How does a small protein hold on to a surface that mixes exposed backbone, hydrophobic side chains and acidic groups? Each asks for different chemistry, and burying a polar group without a partner can cost more than a new contact earns. Here the target is a bacterial FAS1-like dehydratase domain-containing protein, and its partner is a 64-residue minibinder. All structures and outcomes below are computed, and none rests on a binding measurement.

Target: MGLSQAEKLVGKESSVIRAPDEVSTSDIRHYREIVEGEKESWDTSAAPPTMTMVWAMAPLWPEKVKPTEPHEQVLKLLDDAGYVGTMGIGLDQECIKPVLLGDQLSFKVKVISVSSAEEETEAGKGYKVTLLYTFTNQKGGVVSTQTYTILKFKTLAQAS

Starting binder: MSEEKVLKIPIKNQPKIDAALDALQEIYDSGELGLSDIELERLKQQLLKYVAPVAGTEVDLRFR

Predicted starting complex, target first:
Amino acid sequence: MGLSQAEKLVGKESSVIRAPDEVSTSDIRHYREIVEGEKESWDTSAAPPTMTMVWAMAPLWPEKVKPTEPHEQVLKLLDDAGYVGTMGIGLDQECIKPVLLGDQLSFKVKVISVSSAEEETEAGKGYKVTLLYTFTNQKGGVVSTQTYTILKFKTLAQAS
Amino acid sequence: MSEEKVLKIPIKNQPKIDAALDALQEIYDSGELGLSDIELERLKQQLLKYVAPVAGTEVDLRFR
């Protein structure tokens, strides 16, 4: 029922969404600390391309009860159907311009696909969702596209 | 430039994040905090925050 609604959202694109925060030294440093380990200092003049999705990640709180964007609606439908587990399983990045300290990013998200049938995976039973993110900076230039495939799955706790 | 690279991103401090995820799972399993399934998953995503899109997956990087 709700999953047939998700199929109807394929091909739909969000509005332009402004990232809630600018690209900050704190974000770049924390990413580099996690990825590169301990150093005496960190270059924070630009974000590594691999962290661009950070500025599109939904906040933990507040929970958005009535999402208006197509990709949010797809994810809500899957959550409501019990597929609360989320795992990234593929990321295809097109790097066009650097993401620089102080940039104010915005993005649009297009629903590219939702798998038509539940799949058995190592993480559990689930559905694959592929989303296309297009990031622009404050000057209006496209800085990257991100084709992000996630698995929405029923966790082991749910499967019991 | 039209270079393409497919790689898993080496994440030096992933073992520390994994240890924290394991600890959170133990708390959930014990029932001590009464965490729901969705609360557990959202907290795990917050621990992964910066690396969730790239951790443990192949990343296809194309430069233009």

In the starting model, the binder lays its second strand along the target's L91 to C95, while its second helix and its loops cover neighboring surfaces. Each variant makes one edit to the current lead, initially the starting binder, and is judged against that lead.

Say we engineer R42→F into the binder's second helix. Gain, loss, or no real change in binding?

Prediction: A large loss. The arginine rests against the target's L60, which might seem a natural partner for an aromatic ring. Yet the variant cannot be placed reliably on the target, so there are no new contacts to explain the result. The edit is dropped.

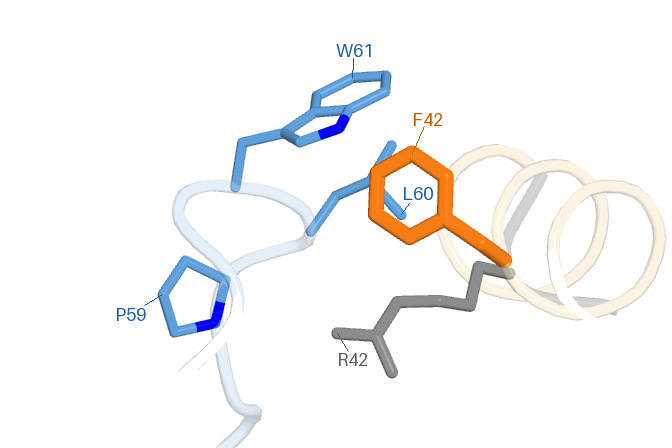
R42→F overlaid on the earlier pose near the target's P59, L60 and W61, with the old side chain gray, the new one orange and target residues blue. Throughout, dashed lines are the polar contacts of just the one model drawn; only those that persist from model to model count as bonds in the text.

Is the D60→R variant a tighter or a looser binder than the current lead?

Prediction: Tighter. Position 60, in the binder's second strand, forms backbone hydrogen bonds with the target's L91 and Q93, but its aspartate sits beside the target's D92, acid against acid. Arginine keeps the backbone pairing and turns that likely repulsion into a salt bridge. This variant becomes the current lead.

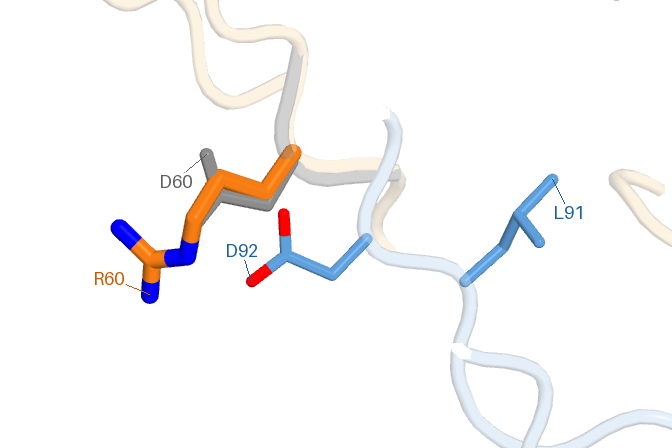
D60→R beside the target's L91 and D92.

We need a binder at least as good as the current lead. Does R42→F clear that bar in this new background?

Prediction: No, it falls far short. The binder's R42 now forms a salt bridge with the target's E63, which phenylalanine cannot supply. Again no trustworthy model of the complex emerges, and arginine stays.

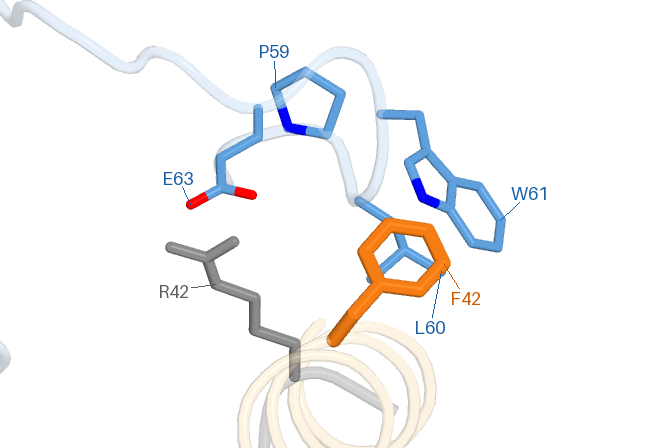
R42→F overlaid on the earlier pose near the target's L60, W61 and E63.

Does Y50→E give the target a stronger partner?

Prediction: No, a much weaker one. This tyrosine, in the loop after the binder's second helix, hydrogen-bonds to the target's D27 and nestles among H30, Y31, I34 and V54. Glutamate gives all that up and instead hydrogen-bonds to the backbone of the target's L60, in a shifted pose. A small acid is probably ill suited to a partly hydrophobic pocket that already holds one. Tyrosine is kept.

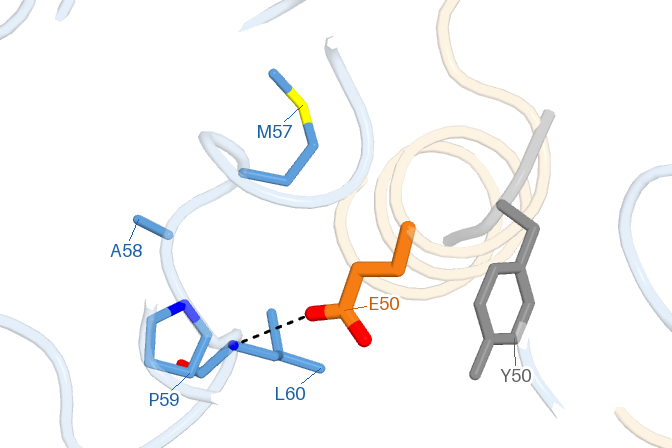
Y50→E near the target's M57, A58, P59 and L60, with the old binder overlaid on the new pose.

Is V59→I likely to harm binding?

Prediction: No, it is likely neutral. In the binder's second strand, valine lies against the target's L91 and Q93. Isoleucine retains only the L91 contact, and the binder's R62 loses its salt bridge to the target's D92. Both side chains are branched, hydrophobic and comfortable in strands, which may explain the tie. The current lead stands.

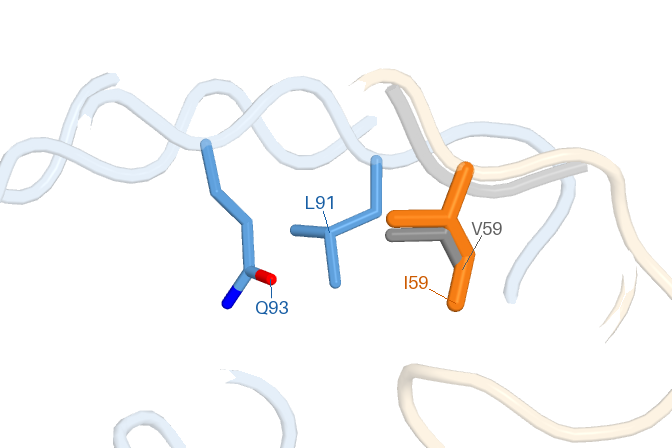
V59→I beside the target's L91 and Q93.

Does E41→Q sacrifice binding strength?

Prediction: No, strength is preserved. From the binder's second helix, glutamate touches the target's V84, G85 and T155. Glutamine, similar in shape but neutral, stays against V84 and G85. The charge appears dispensable, but removing it earns nothing, so the edit is not adopted.

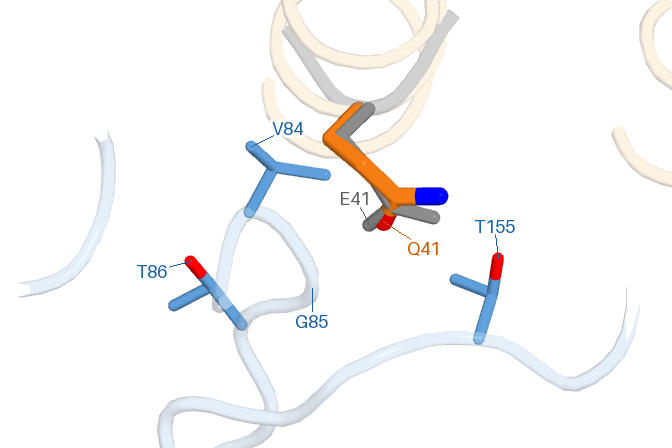
E41→Q near the target's V84, G85, T86 and T155.

Suppose we introduce A52→G. Does binding gain, lose or stay put?

Prediction: It gains. This loop alanine only grazes the target's M57, G88 and Y148, and glycine only grazes Y148. The new contacts appear nearby: the binder's K49 forms a salt bridge with the target's D27, and the binder's V51 reaches the target's I34. Losing a methyl group and gaining backbone freedom may let the loop settle more snugly. The current lead now carries D60→R+A52→G.

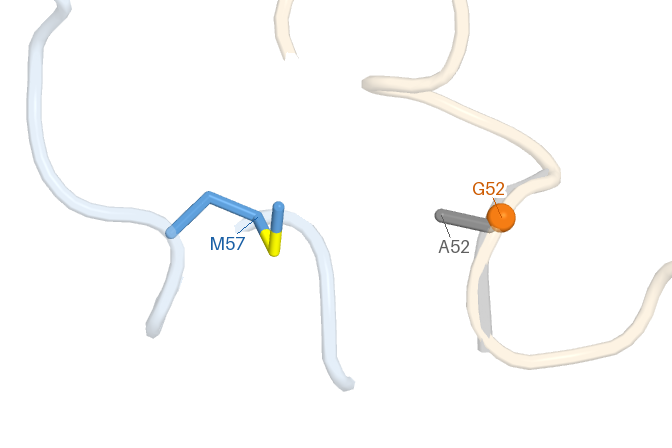
A52→G near the target's M57.

With that glycine in place, is the R42→F variant tighter or looser?

Prediction: Much looser. This time there is a model to inspect. Phenylalanine touches the target's L60, but the salt bridge to E63 is gone, as is the hydrogen bond from the binder's E41 to the backbone of the target's T86. The bridge is probably only part of the story, since this edit also fares badly in the starting binder, which lacks it. A rigid ring may simply sit poorly where a flexible, polar chain fits. Arginine remains.

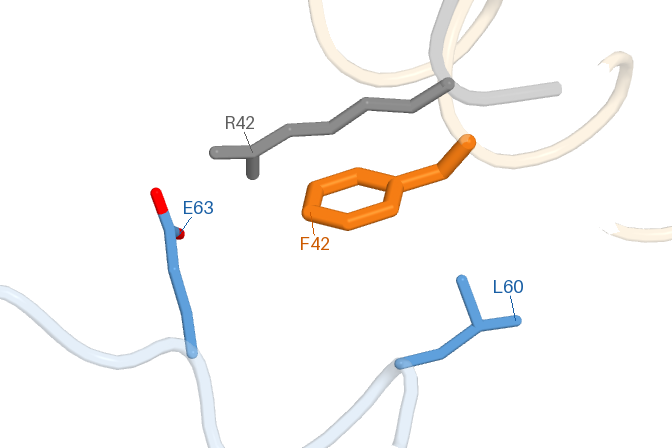
R42→F beside the target's L60 and E63.

Is the R64→K variant at least as good as the current lead?

Prediction: Yes, it matches it. At the binder's C-terminus, lysine reproduces what arginine does: a salt bridge to the target's E94, contact with I96 and backbone pairing with C95. Either long, positive side chain seems to serve, and the current lead is unchanged.

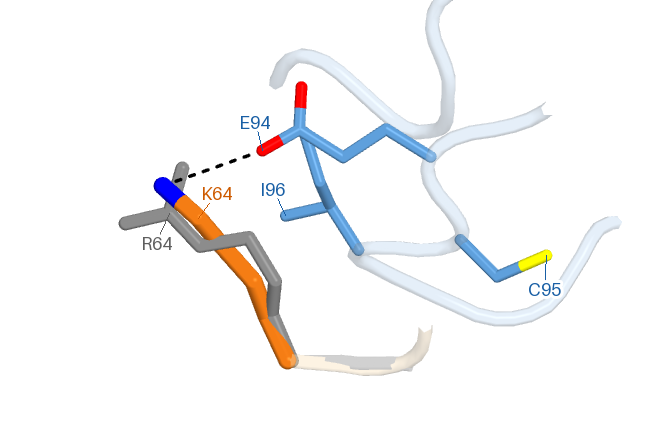
R64→K beside the target's E94, C95 and I96.

Would R60→I make a stronger partner for the target?

Prediction: No, an equivalent one. Isoleucine keeps the backbone bonds to the target's L91 and Q93 and still touches D92, but forms no salt bridge. The tie suggests that the earlier gain from D60→R owes more to removing the acid than to adding a positive charge. Arginine is retained.

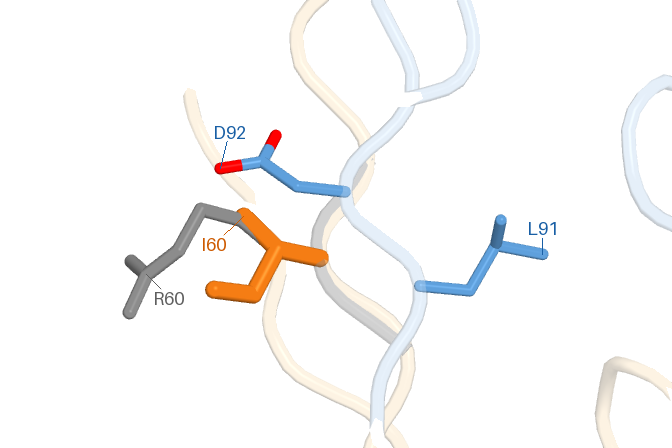
R60→I beside the target's L91 and D92.

Should we expect E58→I to be harmful?

Prediction: No, it is likely neutral. Whether glutamate or isoleucine, this binder loop residue merely brushes the target's G90 and L91. A hydrophobic side chain presumably gains little where it has almost nothing to bury against. The edit is left out.

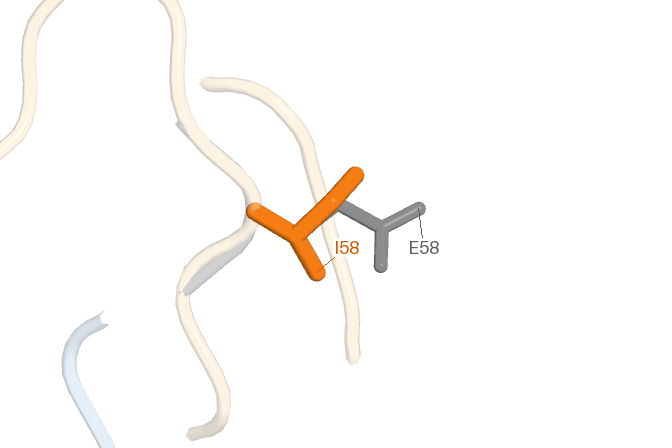
E58→I, with no target residue close enough to be drawn.

Does T57→I cost any binding strength?

Prediction: No, strength improves. This loop threonine touches the target's I89 and hydrogen-bonds to its backbone. Isoleucine gives up the bond but lies against both I89 and G90. Elsewhere, the binder's R42 gains a hydrogen bond to the backbone of the target's L60, while the binder's R62 loses its bridge to the target's D92. Added nonpolar contact plausibly outweighs the losses. The current lead becomes D60→R+A52→G+T57→I.

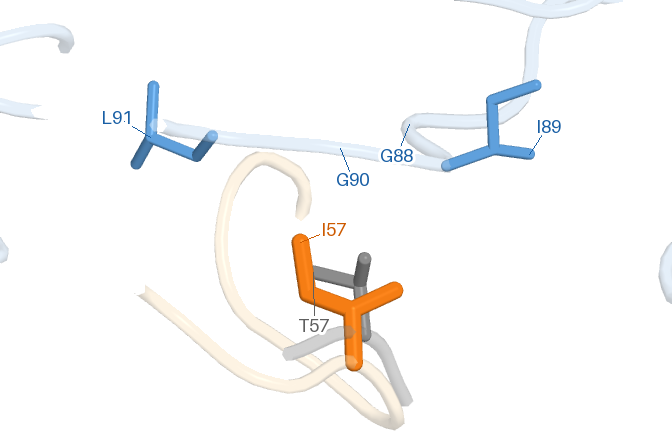
T57→I beside the target's G88, I89, G90 and L91.

Say we put N13→I into the binder. Gain, loss, or no real change?

Prediction: A large loss. This loop asparagine hydrogen-bonds to the backbone of the target's E33, while its own backbone pairs with that of the target's I34. Isoleucine has no side-chain group for the first bond, and its branching may distort the loop. That remains an inference, because the variant finds no dependable placement. Asparagine stays.

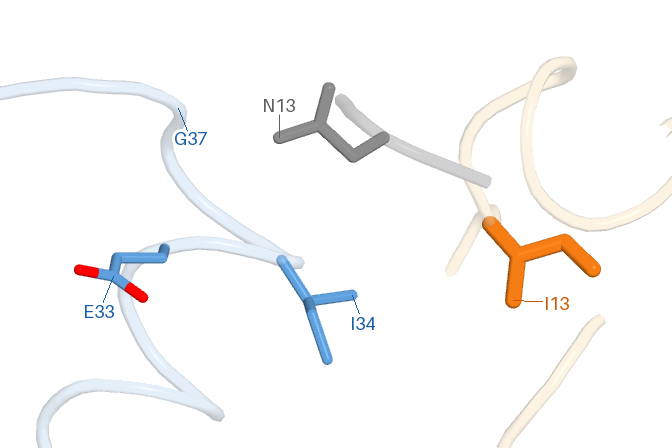
N13→I overlaid on the earlier pose near the target's E33, I34 and G37.

Does the G52→Q variant bind more tightly or more loosely than the current lead?

Prediction: More loosely. Glycine skims the target's G88 and Y148. Glutamine extends toward T86 and M87 as well but makes no firm contact, and the binder's R42 loses its hold on the target's L60. With alanine also trailing glycine, this position seems to reward minimal bulk or a flexible backbone. Glycine is kept.

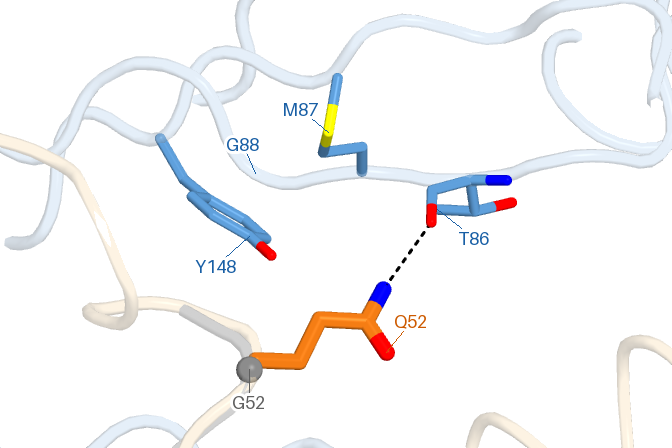
G52→Q near the target's T86, M87, G88 and Y148.

Does P10→E meet the standard set by the current lead?

Prediction: Yes, it matches it. Proline and glutamate alike make only glancing contact with the target's V35. This binder loop position seems to need neither proline's rigidity nor a particular partner, and the edit is not carried forward.

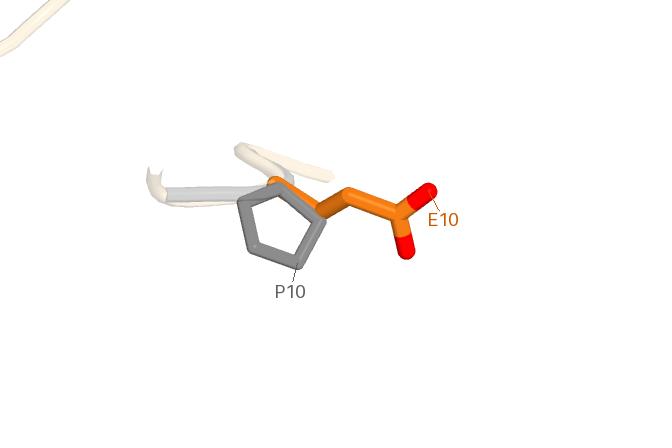
P10→E, with no target residue close enough to be drawn.

Does the target find a stronger partner in the Q46→L variant?

Prediction: No, an equivalent one. From the binder's second helix, both glutamine and leucine lean on the target's L60. Pairing leucine with leucine looks attractive, but glutamine's methylene groups may already provide what this contact offers. Glutamine stays.

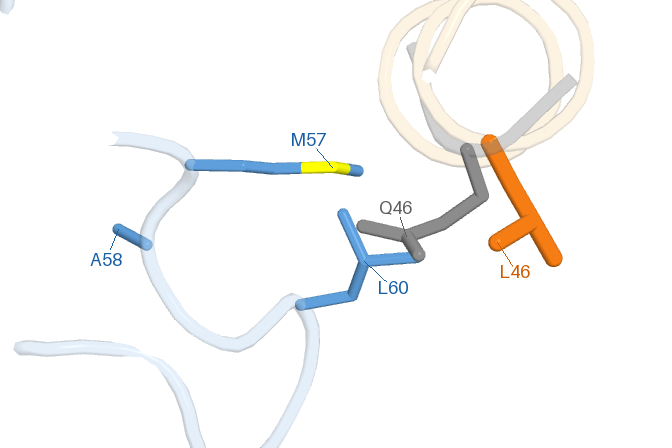
Q46→L near the target's M57, A58 and L60.

Is P53→F likely to hurt binding?

Prediction: Yes, it is likely harmful. Phenylalanine meets the same target residues as this loop proline, M53 and Y148. The losses lie in the binder's second helix, where D37, I38 and E41 give up contacts with the target's V84, D79 and T86, respectively. The larger ring may nudge the binder out of position, or the loop may need proline's constraint. The edit is dropped.

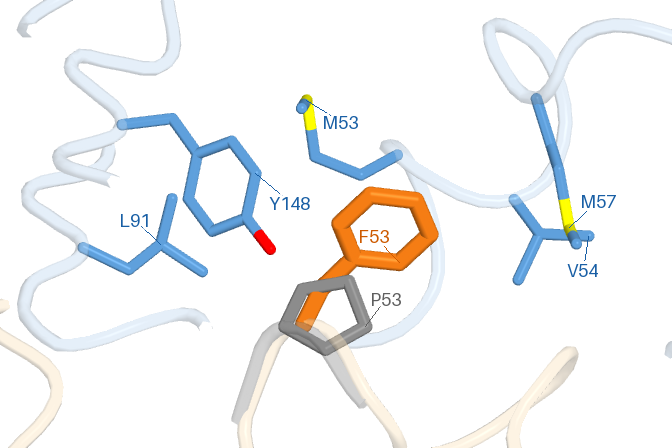
P53→F among the target's M53, V54, M57, L91 and Y148.

Does Y50→K give away binding strength?

Prediction: Yes, a great deal. Lysine keeps a hydrogen bond to the target's H30 and contact with I34, but loses D27, Y31, M51 and V54. The binder's K49 also loses its salt bridge to the target's D27. Since both an acid and a base fare badly here, the pocket probably depends on tyrosine's broad ring and hydroxyl more than on charge. Tyrosine remains.

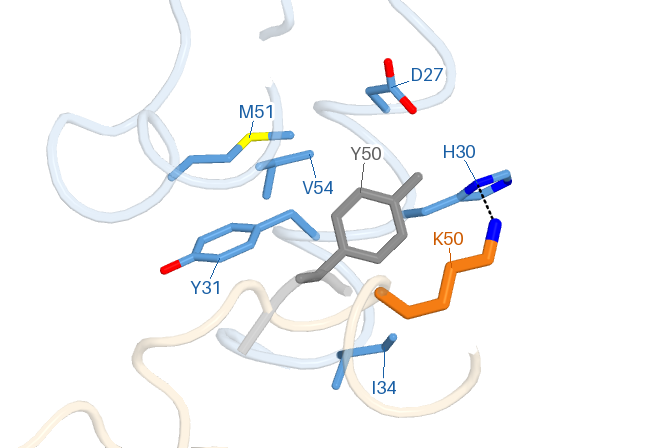
Y50→K among the target's D27, H30, Y31, I34, M51 and V54.

The best design overall is D60→R+A52→G+T57→I. It is predicted to bind far better than the starting binder, and its interface is modelled with confidence.

Final binder: MSEEKVLKIPIKNQPKIDAALDALQEIYDSGELGLSDIELERLKQQLLKYVGPVAGIEVRLRFR

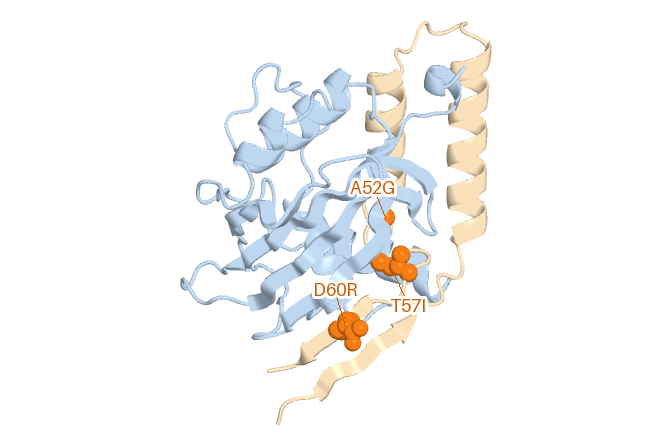
The final complex, with the target pale blue, the binder pale orange and the side chains that differ from the start as orange spheres.

What does this target want from a binder? The predictions favor three anchors: tyrosine at binder position 50, filling the pocket by the target's D27, H30, Y31 and I34; asparagine at binder position 13, bonding to the target's backbone at E33 and I34; and arginine at binder position 42, reaching the target's L60 and E63. They also favor a compact loop, with glycine at binder position 52 and proline at 53, followed by a hydrophobic isoleucine at 57 against the target's I89 and G90.

Along the paired strand, the models favor keeping the backbone bonds to the target's L91, Q93 and C95, with a nonacidic residue such as arginine or isoleucine at binder position 60. Binder positions 10, 41, 46, 58, 59 and 64 each tolerate the one alternative tried. The changes to avoid, by these predictions, are an acid facing the target's D92, a charged replacement for the binder's Y50, extra bulk at its positions 52 and 53, and hydrophobic replacements for its polar N13 and R42.